# Substitutions in a nanobody designed against a PIN domain protein

The target was a PIN domain protein from Methyloversatilis.

Target sequence: MRILLDTHVIIWLAHAPGKVAVRTRERISDPASTIYISPVSIWEMTIKCGIGKLDLGSDVAGFARAAYLELAALDLPLALDHFRHLAELPLHHHDPFDRLLFAQARSEALCFATADNAFDAYGDAGVTMLRC

Starting nanobody, numbered sequentially along the chain: AVQLQASGGGFVQPGGSLRLSCAASGFTFDIYRMGWFRQAPGKEREFVSYINWAGGSTYYEDSVKGRFTISRDNSKNTVYLQMNSLRAEDTATYYCAASASLFGEYAAKNMDYWGQGTQVTVSS

The two are predicted to dock like this:
């Protein structure tokens, strides 16, 4: 299974894995799964740390490096097609980071691991969801 | 009460093998990262190996890479250290330790729980 992690799932796996549902943790840990982390999540963490809304216990780059290594995660770079998919999304979800992550998952045919029920409104968008 | 019970130490000749076990209780084992540390007489406790909560990522101190293998069985709440090609400098008390957080796995001060240790002696 090819899985893109939303930002909160990355943070929870790093600091509080018990907040991620057992079934979802097992899927993420399956050796047959490929895990992706997007620079969109790194950007979101950078902004939130800079305005004091997030404490990672280390600098963002150090945290991200450790997360990539622990999850054996691949980088999912931004591409123009991701923005094309973003432009086509209905405005059901208000968070611009989560909308772009969802658009990336849709464009790349990835499973999207999220704790956010707001994505239920996109049921017709063709993205398989892993709920936390 | 949290317990980490290390066992499997012993006396072995250079080039020999031992398998250490650490049985855990009193916490949710499958969300904790596990590590092995060792302390030789007159030295500070040093990092040996680390394994993430699911077993998919492992790290080793350079002097043990290729000789030691960490593993875990979450159904048995146990972490293992397979030690091959043992050398005299591997002689130490070996401790298992547990941490919930990613960013504490290499530093003894950042571990949440400690075992009592098991002695490994490598001698001719």
């Amino acid at each position: 299974m090819r899985i893109l992690l939303d930002t909160h799932v990355i943070i929870w796996l790093a600091h509080a894995p018990g907040k991620v549902a057992v079934r979802t943790r097992e899927r993420i840990s399956d050796p047959a799964s490929t895990i992706y982390i997007s620079p969109v999540s790194i950007w979101e963490m950078t902004i939130k740390c800079g305005i004091g809304k997030l404490d990672l216990g280390s600098d963002v780059a150090g945290f991200a490096r450790a997360a990539y290594l622990e999850l054996a995660a691949l980088d999912l770079p931004l591409a123009l097609d991701h923005f094309r998919h973003l432009a086509e999304l209905p405005l059901h979800h208000h968070d611009p980071f989560d909308r772009l992550l969802f658009a990336q998952a849709r464009s790349e045919a990835l499973c999207f691991a999220t704790a956010d029920n707001a994505f239920d409104a996109y049921g017709d968008a063709g993205v398989t969801m892993l709920r936390c | 009460a949290v317990q980490l019970q290390a066992s499997g130490g012993g006396f072995v000749q250079p080039g020999g093998s031992l398998r250490l076990s650490c049985a855990a209780s009193g916490f949710t084992f499958d969300i904790y990262r596990m590590g092995w540390f060792r302390q030789a007489p007159g030295k500070e406790r040093e990092f040996v190996s680390y394994i993430n909560w699911a077993g998919g990522s492992t790290y080793y101190e350079d002097s043990v890479k290729g000789r030691f293998t960490i593993s875990r069985d979450n159904s048995k709440n146990t972490v293992y250290l397979q030690m091959n090609s043992l050398r005299a400098e591997d002689t130490a008390t070996y401790y298992c330790a547990a941490s919930a957080s990613l960013f504490g796995e290499y530093a003894a001060k950042n571990m949440d729980y400690w075992g009592q240790g098991t002695q490994v002696t490598v001698s001719s």

All structures and binding effects described here were computed, and none was measured.

## Step 1: Binder positions 33 and 100

With serine in place of Arg33 and threonine in place of Ala100, the nanobody was predicted to be a far worse binder than the starting design, which remained the incumbent. Arg33, in CDR1, had formed a salt bridge with target Glu70, hydrogen-bonded to the backbone of target Leu13 and Ala14, and rested against Ala14. Ala100, in CDR3, had only grazed target Ala14, His15 and Pro17. The variant could not be placed reliably, and this step alone could not separate the two substitutions.

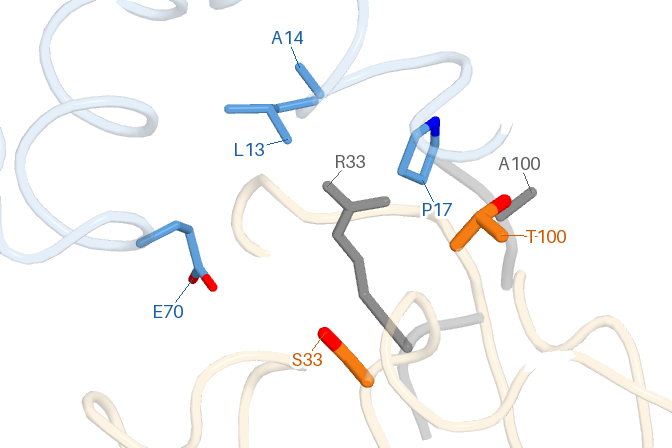
Serine in place of Arg33 and threonine in place of Ala100, with old side chains gray, new ones orange, and target Leu13, Ala14, Pro17 and Glu70 blue. Here and below, any dashes link polar atoms that lie close in one sampled model; the discussion ignores those that don't recur across predictions.

## Step 2: Binder position 33

Asparagine was tried in place of Arg33, and the predicted verdict was a large loss. No dependable complex emerged. Asparagine can donate hydrogen bonds, but it is short and uncharged, so it probably could not link the target's backbone to Glu70 as arginine had.

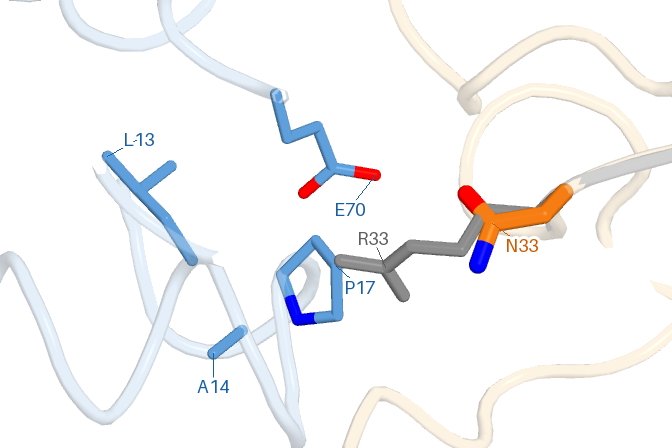
Asparagine in place of Arg33, overlaid on the earlier pose beside target Leu13, Ala14, Pro17 and Glu70.

## Step 3: Binder positions 33 and 57

Histidine in place of Arg33, together with asparagine in place of Ser57, was modelled as highly detrimental relative to the incumbent. Ser57, in CDR2, had lain against target Glu70 and hydrogen-bonded to its backbone. Both substitutions therefore altered partners of the same glutamate, but with the variant's position uncertain, neither could be singled out.

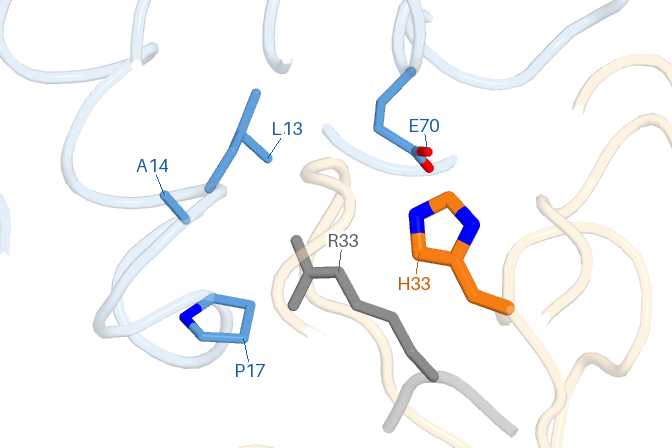
Histidine in place of Arg33, with target Leu13, Ala14, Pro17 and Glu70.

## Step 4: Binder position 103

With lysine in place of Phe103, binding was expected to fall far below the incumbent's. This CDR3 phenylalanine had only brushed target Ala66, and the variant had no reliable pose, so the contacts did not explain the loss. The ring may have supported the loop's shape, or a positive charge may have been unwelcome there.

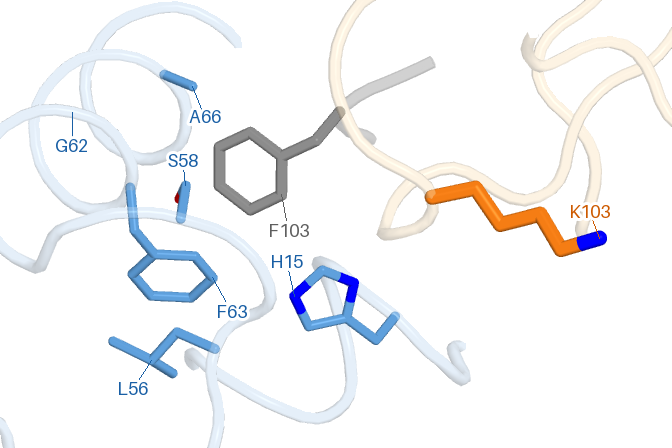
Lysine in place of Phe103, overlaid on the earlier pose near target His15, Leu56, Phe63 and Ala66.

## Step 5: Binder position 50

Predicted binding was severely impaired by asparagine in place of Tyr50. The CDR2 tyrosine had hydrogen-bonded to target Glu70, whereas the variant found no convincing fit. Asparagine has neither the reach nor the nonpolar bulk of tyrosine, and either difference could have mattered.

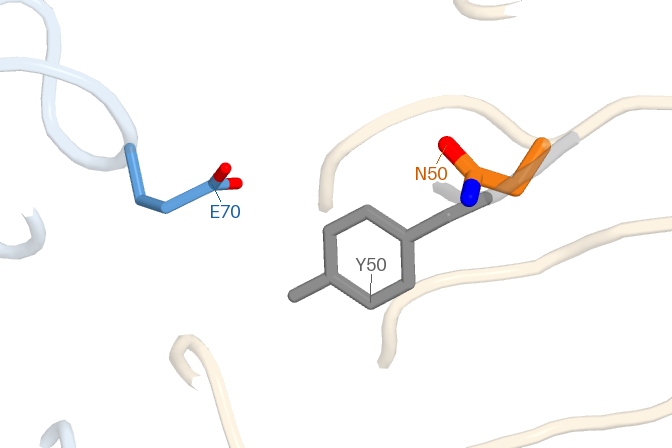
Asparagine in place of Tyr50, with target Glu70.

## Step 6: Binder positions 33 and 103

The computed effect of alanine in place of Arg33 and leucine in place of Phe103 was strongly negative. The variant's placement was unresolved. Alanine's methyl group cannot supply arginine's salt bridge or hydrogen bonds, which might have been enough to cause the loss. Whether position 103 tolerated leucine remained unknown.

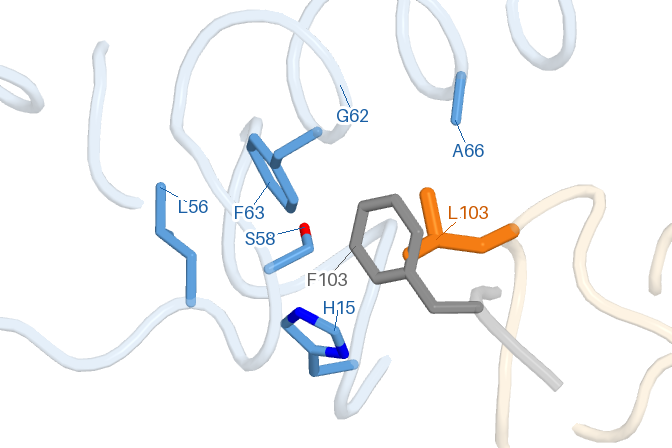
Leucine in place of Phe103, overlaid on the earlier pose near target His15, Leu56, Phe63 and Ala66.

## Step 7: Binder position 33

The variant with leucine in place of Arg33 was predicted to be a worse binder than the incumbent. The nanobody sat differently, and Leu33 kept no consistent contact with the target. Leucine resembles arginine's hydrocarbon stem but lacks its charged tip, suggesting that nonpolar bulk was insufficient opposite a carboxylate and backbone carbonyls.

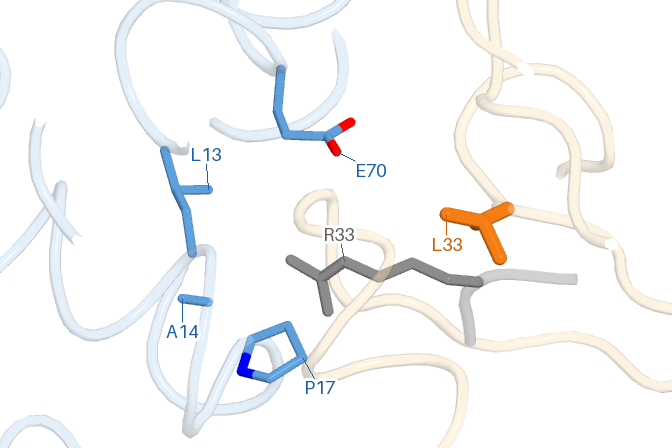
Leucine in place of Arg33, with target Leu13, Ala14, Pro17 and Glu70.

## Step 8: Binder position 33

Serine was tried alone in place of Arg33, and the computed verdict was a loss. The pose changed, and the short serine made no lasting contact with the target. The loss was smaller than in step 1, implying that Thr100 had added to the damage there, perhaps by crowding a spot where alanine just fitted.

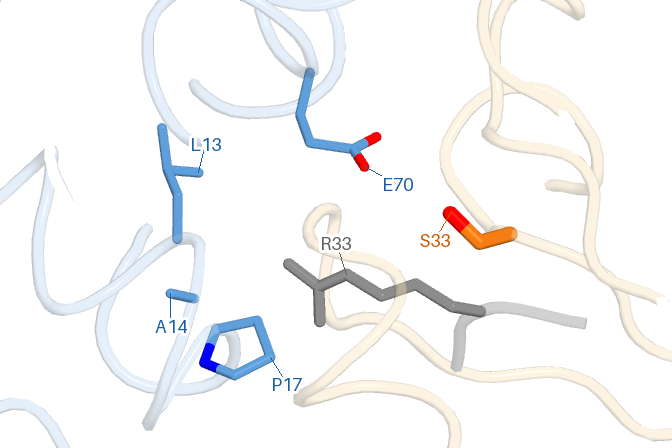
Serine in place of Arg33, with target Leu13, Ala14, Pro17 and Glu70.

## Step 9: Binder position 103

Arginine in place of Phe103 was predicted to be very detrimental to binding. As with lysine, no trustworthy arrangement was found, although only a glancing contact with target Ala66 had been at stake. Both long, positive side chains had now fared badly, strengthening the inference that this position preferred an uncharged or aromatic residue.

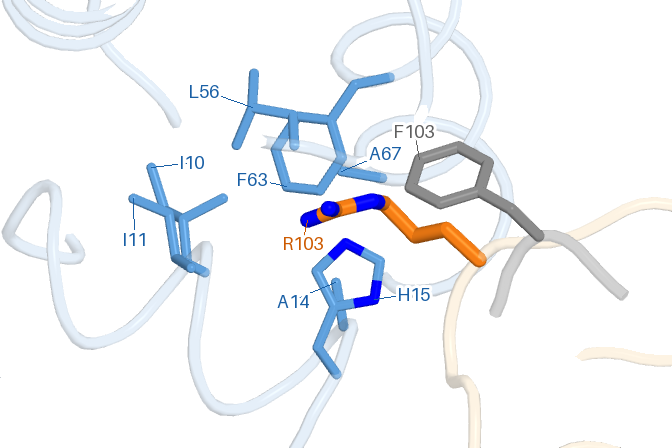
Arginine in place of Phe103, overlaid on the earlier pose near target Ile10, Ile11, Ala14, His15, Leu56 and Phe63.

## Step 10: Binder position 102

With phenylalanine in place of Leu102, binding was expected to stay about level with the incumbent's. Leu102, in CDR3, had nestled against target Ala14, Ala66, Ala67 and Glu70. Phenylalanine kept the packing with Ala66 and Glu70, along with a backbone-to-backbone hydrogen bond to Ala14, which needs no particular side chain. Binder Ser101 gained a hydrogen bond to the backbone of target His15, possibly offsetting the lost packing. The substitution was not carried forward.

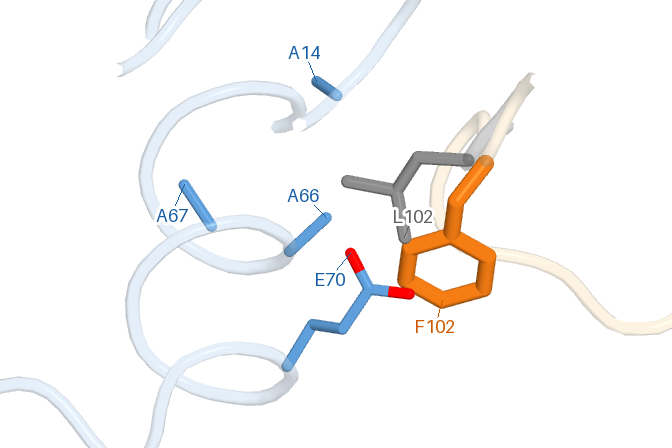
Phenylalanine in place of Leu102, with target Ala14, Ala66, Ala67 and Glu70.

## Step 11: Binder positions 103 and 104

With tyrosine in place of Phe103 and leucine in place of Gly104, predicted binding improved. Tyr103 skimmed target Ala66 just as phenylalanine had. Gly104 had made no persistent contact, but Leu104 settled against target Arg65 and Ala66, where the arginine's stem and the alanine's methyl offered nonpolar surface. That packing was a plausible source of the gain, although neither substitution was tested alone. Both were kept in the new incumbent.

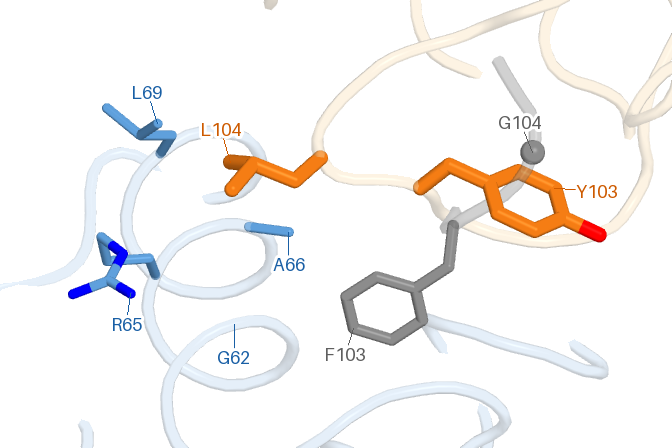
Leucine in place of Gly104 and tyrosine in place of Phe103, with the old binder overlaid on the new pose near target Gly62, Arg65, Ala66 and Leu69.

## Step 12: Binder positions 30 and 53

The modelled effect of arginine in place of Asp30 and tyrosine in place of Trp53 was sharply negative. Asp30, in CDR1, had formed a salt bridge with target Arg25, while Trp53, in CDR2, had pressed against target Leu13, Pro17 and Arg25. The variant had no well-defined pose. Repulsion between arginines and reduced coverage by the smaller ring were both reasonable explanations, and the pairing left them inseparable.

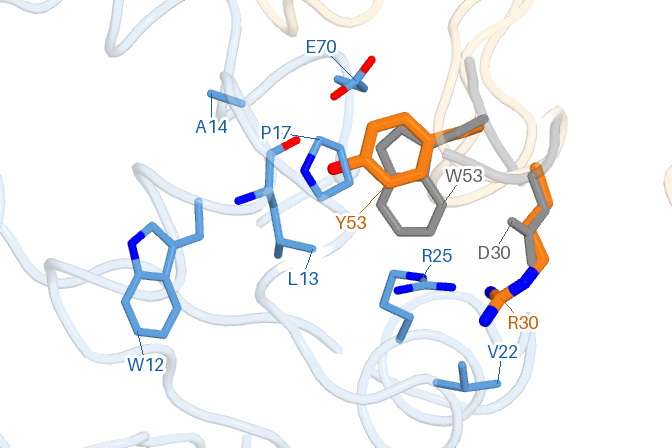
Tyrosine in place of Trp53 and arginine in place of Asp30, overlaid on the earlier pose near target Leu13, Pro17 and Arg25.

## Step 13: Binder position 50

The variant with leucine in place of Tyr50 was computed to be a better binder than the incumbent, and it took over that role. By this stage Tyr50 no longer held its original hydrogen bond to target Glu70, and neither it nor Leu50 touched the target consistently. Binder Arg33 even lost its packing against target Ala14, so the contacts did not account for the gain. Given asparagine's result on the earlier background, position 50 may have needed nonpolar bulk to support neighbouring binder residues.

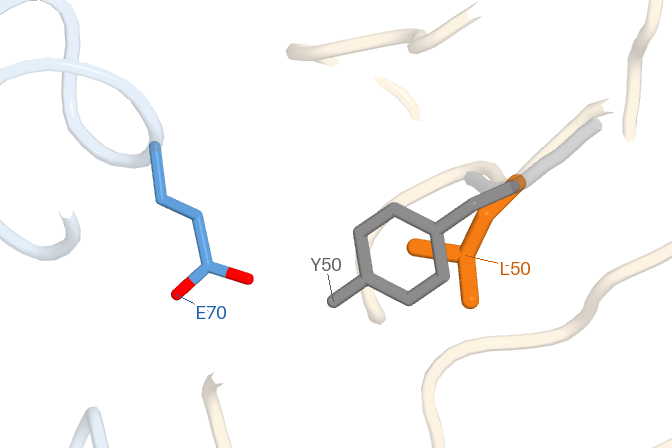
Leucine in place of Tyr50, with target Glu70.

## Step 14: Binder positions 52 and 100

Glutamine in place of Asn52 was tried with leucine in place of Ala100, and the predicted verdict was a heavy loss. Asn52, in CDR2, had leaned on target Glu70, and Ala100 had lightly met target Ala14, His15 and Pro17. Both replacements were larger, so crowding was a possibility, but no credible complex was available to locate the trouble.

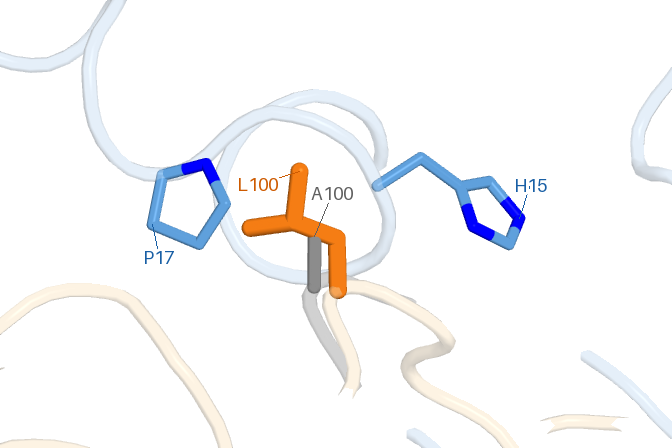
Leucine in place of Ala100, overlaid on the earlier pose beside target His15 and Pro17.

## Step 15: Binder position 33

Phenylalanine in place of Arg33 was predicted to be severely detrimental relative to the incumbent. The nanobody adopted another pose, in which Phe33 made only faint contact with target Glu70. The salt bridge and the hydrogen bonds to the backbone of target Leu13 and Ala14 were gone. Even a large side chain apparently could not stand in for arginine's polar chemistry.

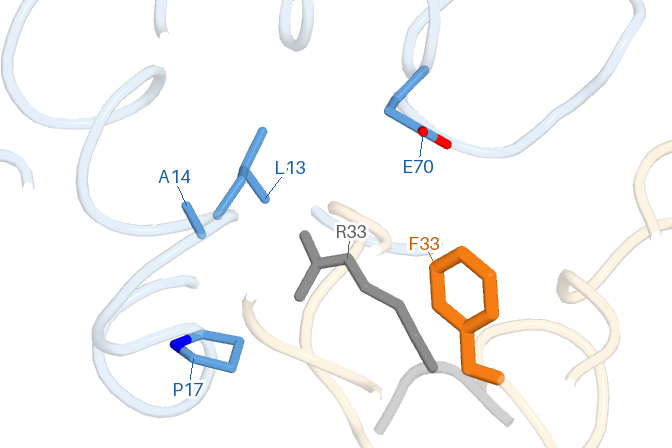
Phenylalanine in place of Arg33, with target Leu13, Ala14, Pro17 and Glu70.

## Step 16: Binder position 103

With proline in place of Tyr103, binding was expected to decrease relative to the incumbent. The light contact with target Ala66 disappeared, and the changes spread. Binder Leu102 lost its packing with target Ala67, binder Leu104 lost target Arg65, and binder Trp53 traded target Arg25 for Glu70. Proline restricts the backbone and has no aromatic ring, so it may have reshaped CDR3 and shifted the wider fit.

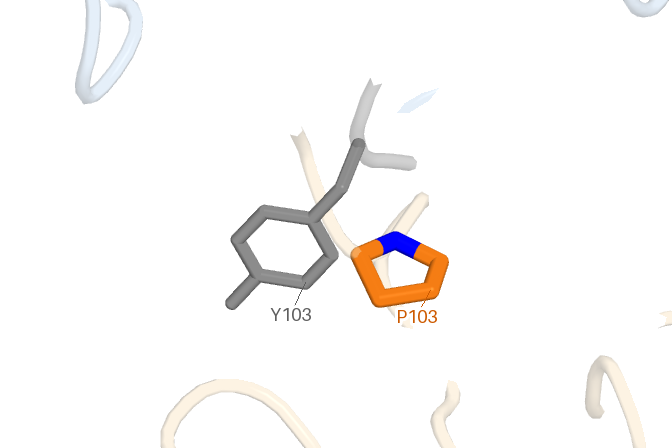
Proline in place of Tyr103, with no target residue near enough to be drawn.

## The resulting design

The best design came from step 13. It carried leucine in place of Tyr50, tyrosine in place of Phe103 and leucine in place of Gly104. It was predicted to bind far better than the starting nanobody, and its interface was modelled with confidence.

Final sequence: AVQLQASGGGFVQPGGSLRLSCAASGFTFDIYRMGWFRQAPGKEREFVSLINWAGGSTYYEDSVKGRFTISRDNSKNTVYLQMNSLRAEDTATYYCAASASLYLEYAAKNMDYWGQGTQVTVSS

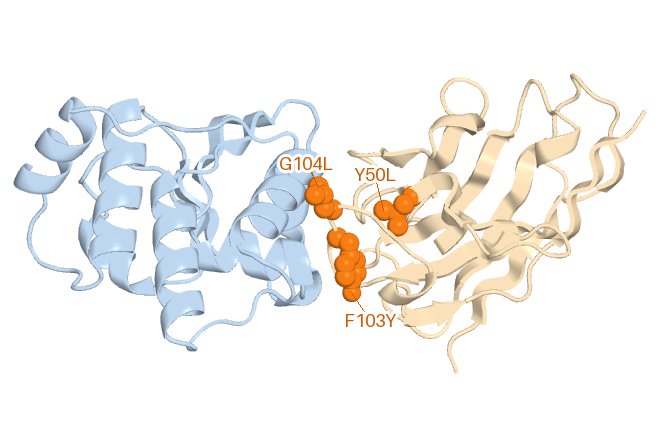
The whole final complex, with the target pale blue, the binder pale orange, and the substituted Leu50, Tyr103 and Leu104 as orange spheres.

## What the predictions favored

On this helical site, the predictions most clearly favored arginine at binder position 33, where one long, positive side chain joined target Glu70 to the backbone of target Leu13 and Ala14. Binder Asn52 and Ser57 also met that glutamate. Nearby, the binder's acidic Asp30 paired with target Arg25, while its nonpolar Ile31 and Trp53 covered the patch around target Pro17. These supporting residues were never varied singly, so their individual importance was less certain.

In CDR3, the predictions favored nonpolar packing around target Ala66, with leucine or phenylalanine at 102, and an aromatic residue at 103 paired with leucine at 104. Position 100 seemed best kept small. In CDR2, leucine suited position 50 without directly engaging the target.

The choices to avoid were replacing Arg33, putting a positive charge or proline at 103, and putting asparagine at 50. Reversing the charge at 30 while shrinking 53, or enlarging 52 and 100 together, was also disfavored. Positions 50 and 103 showed that residues with little direct contact could still strongly influence predicted binding.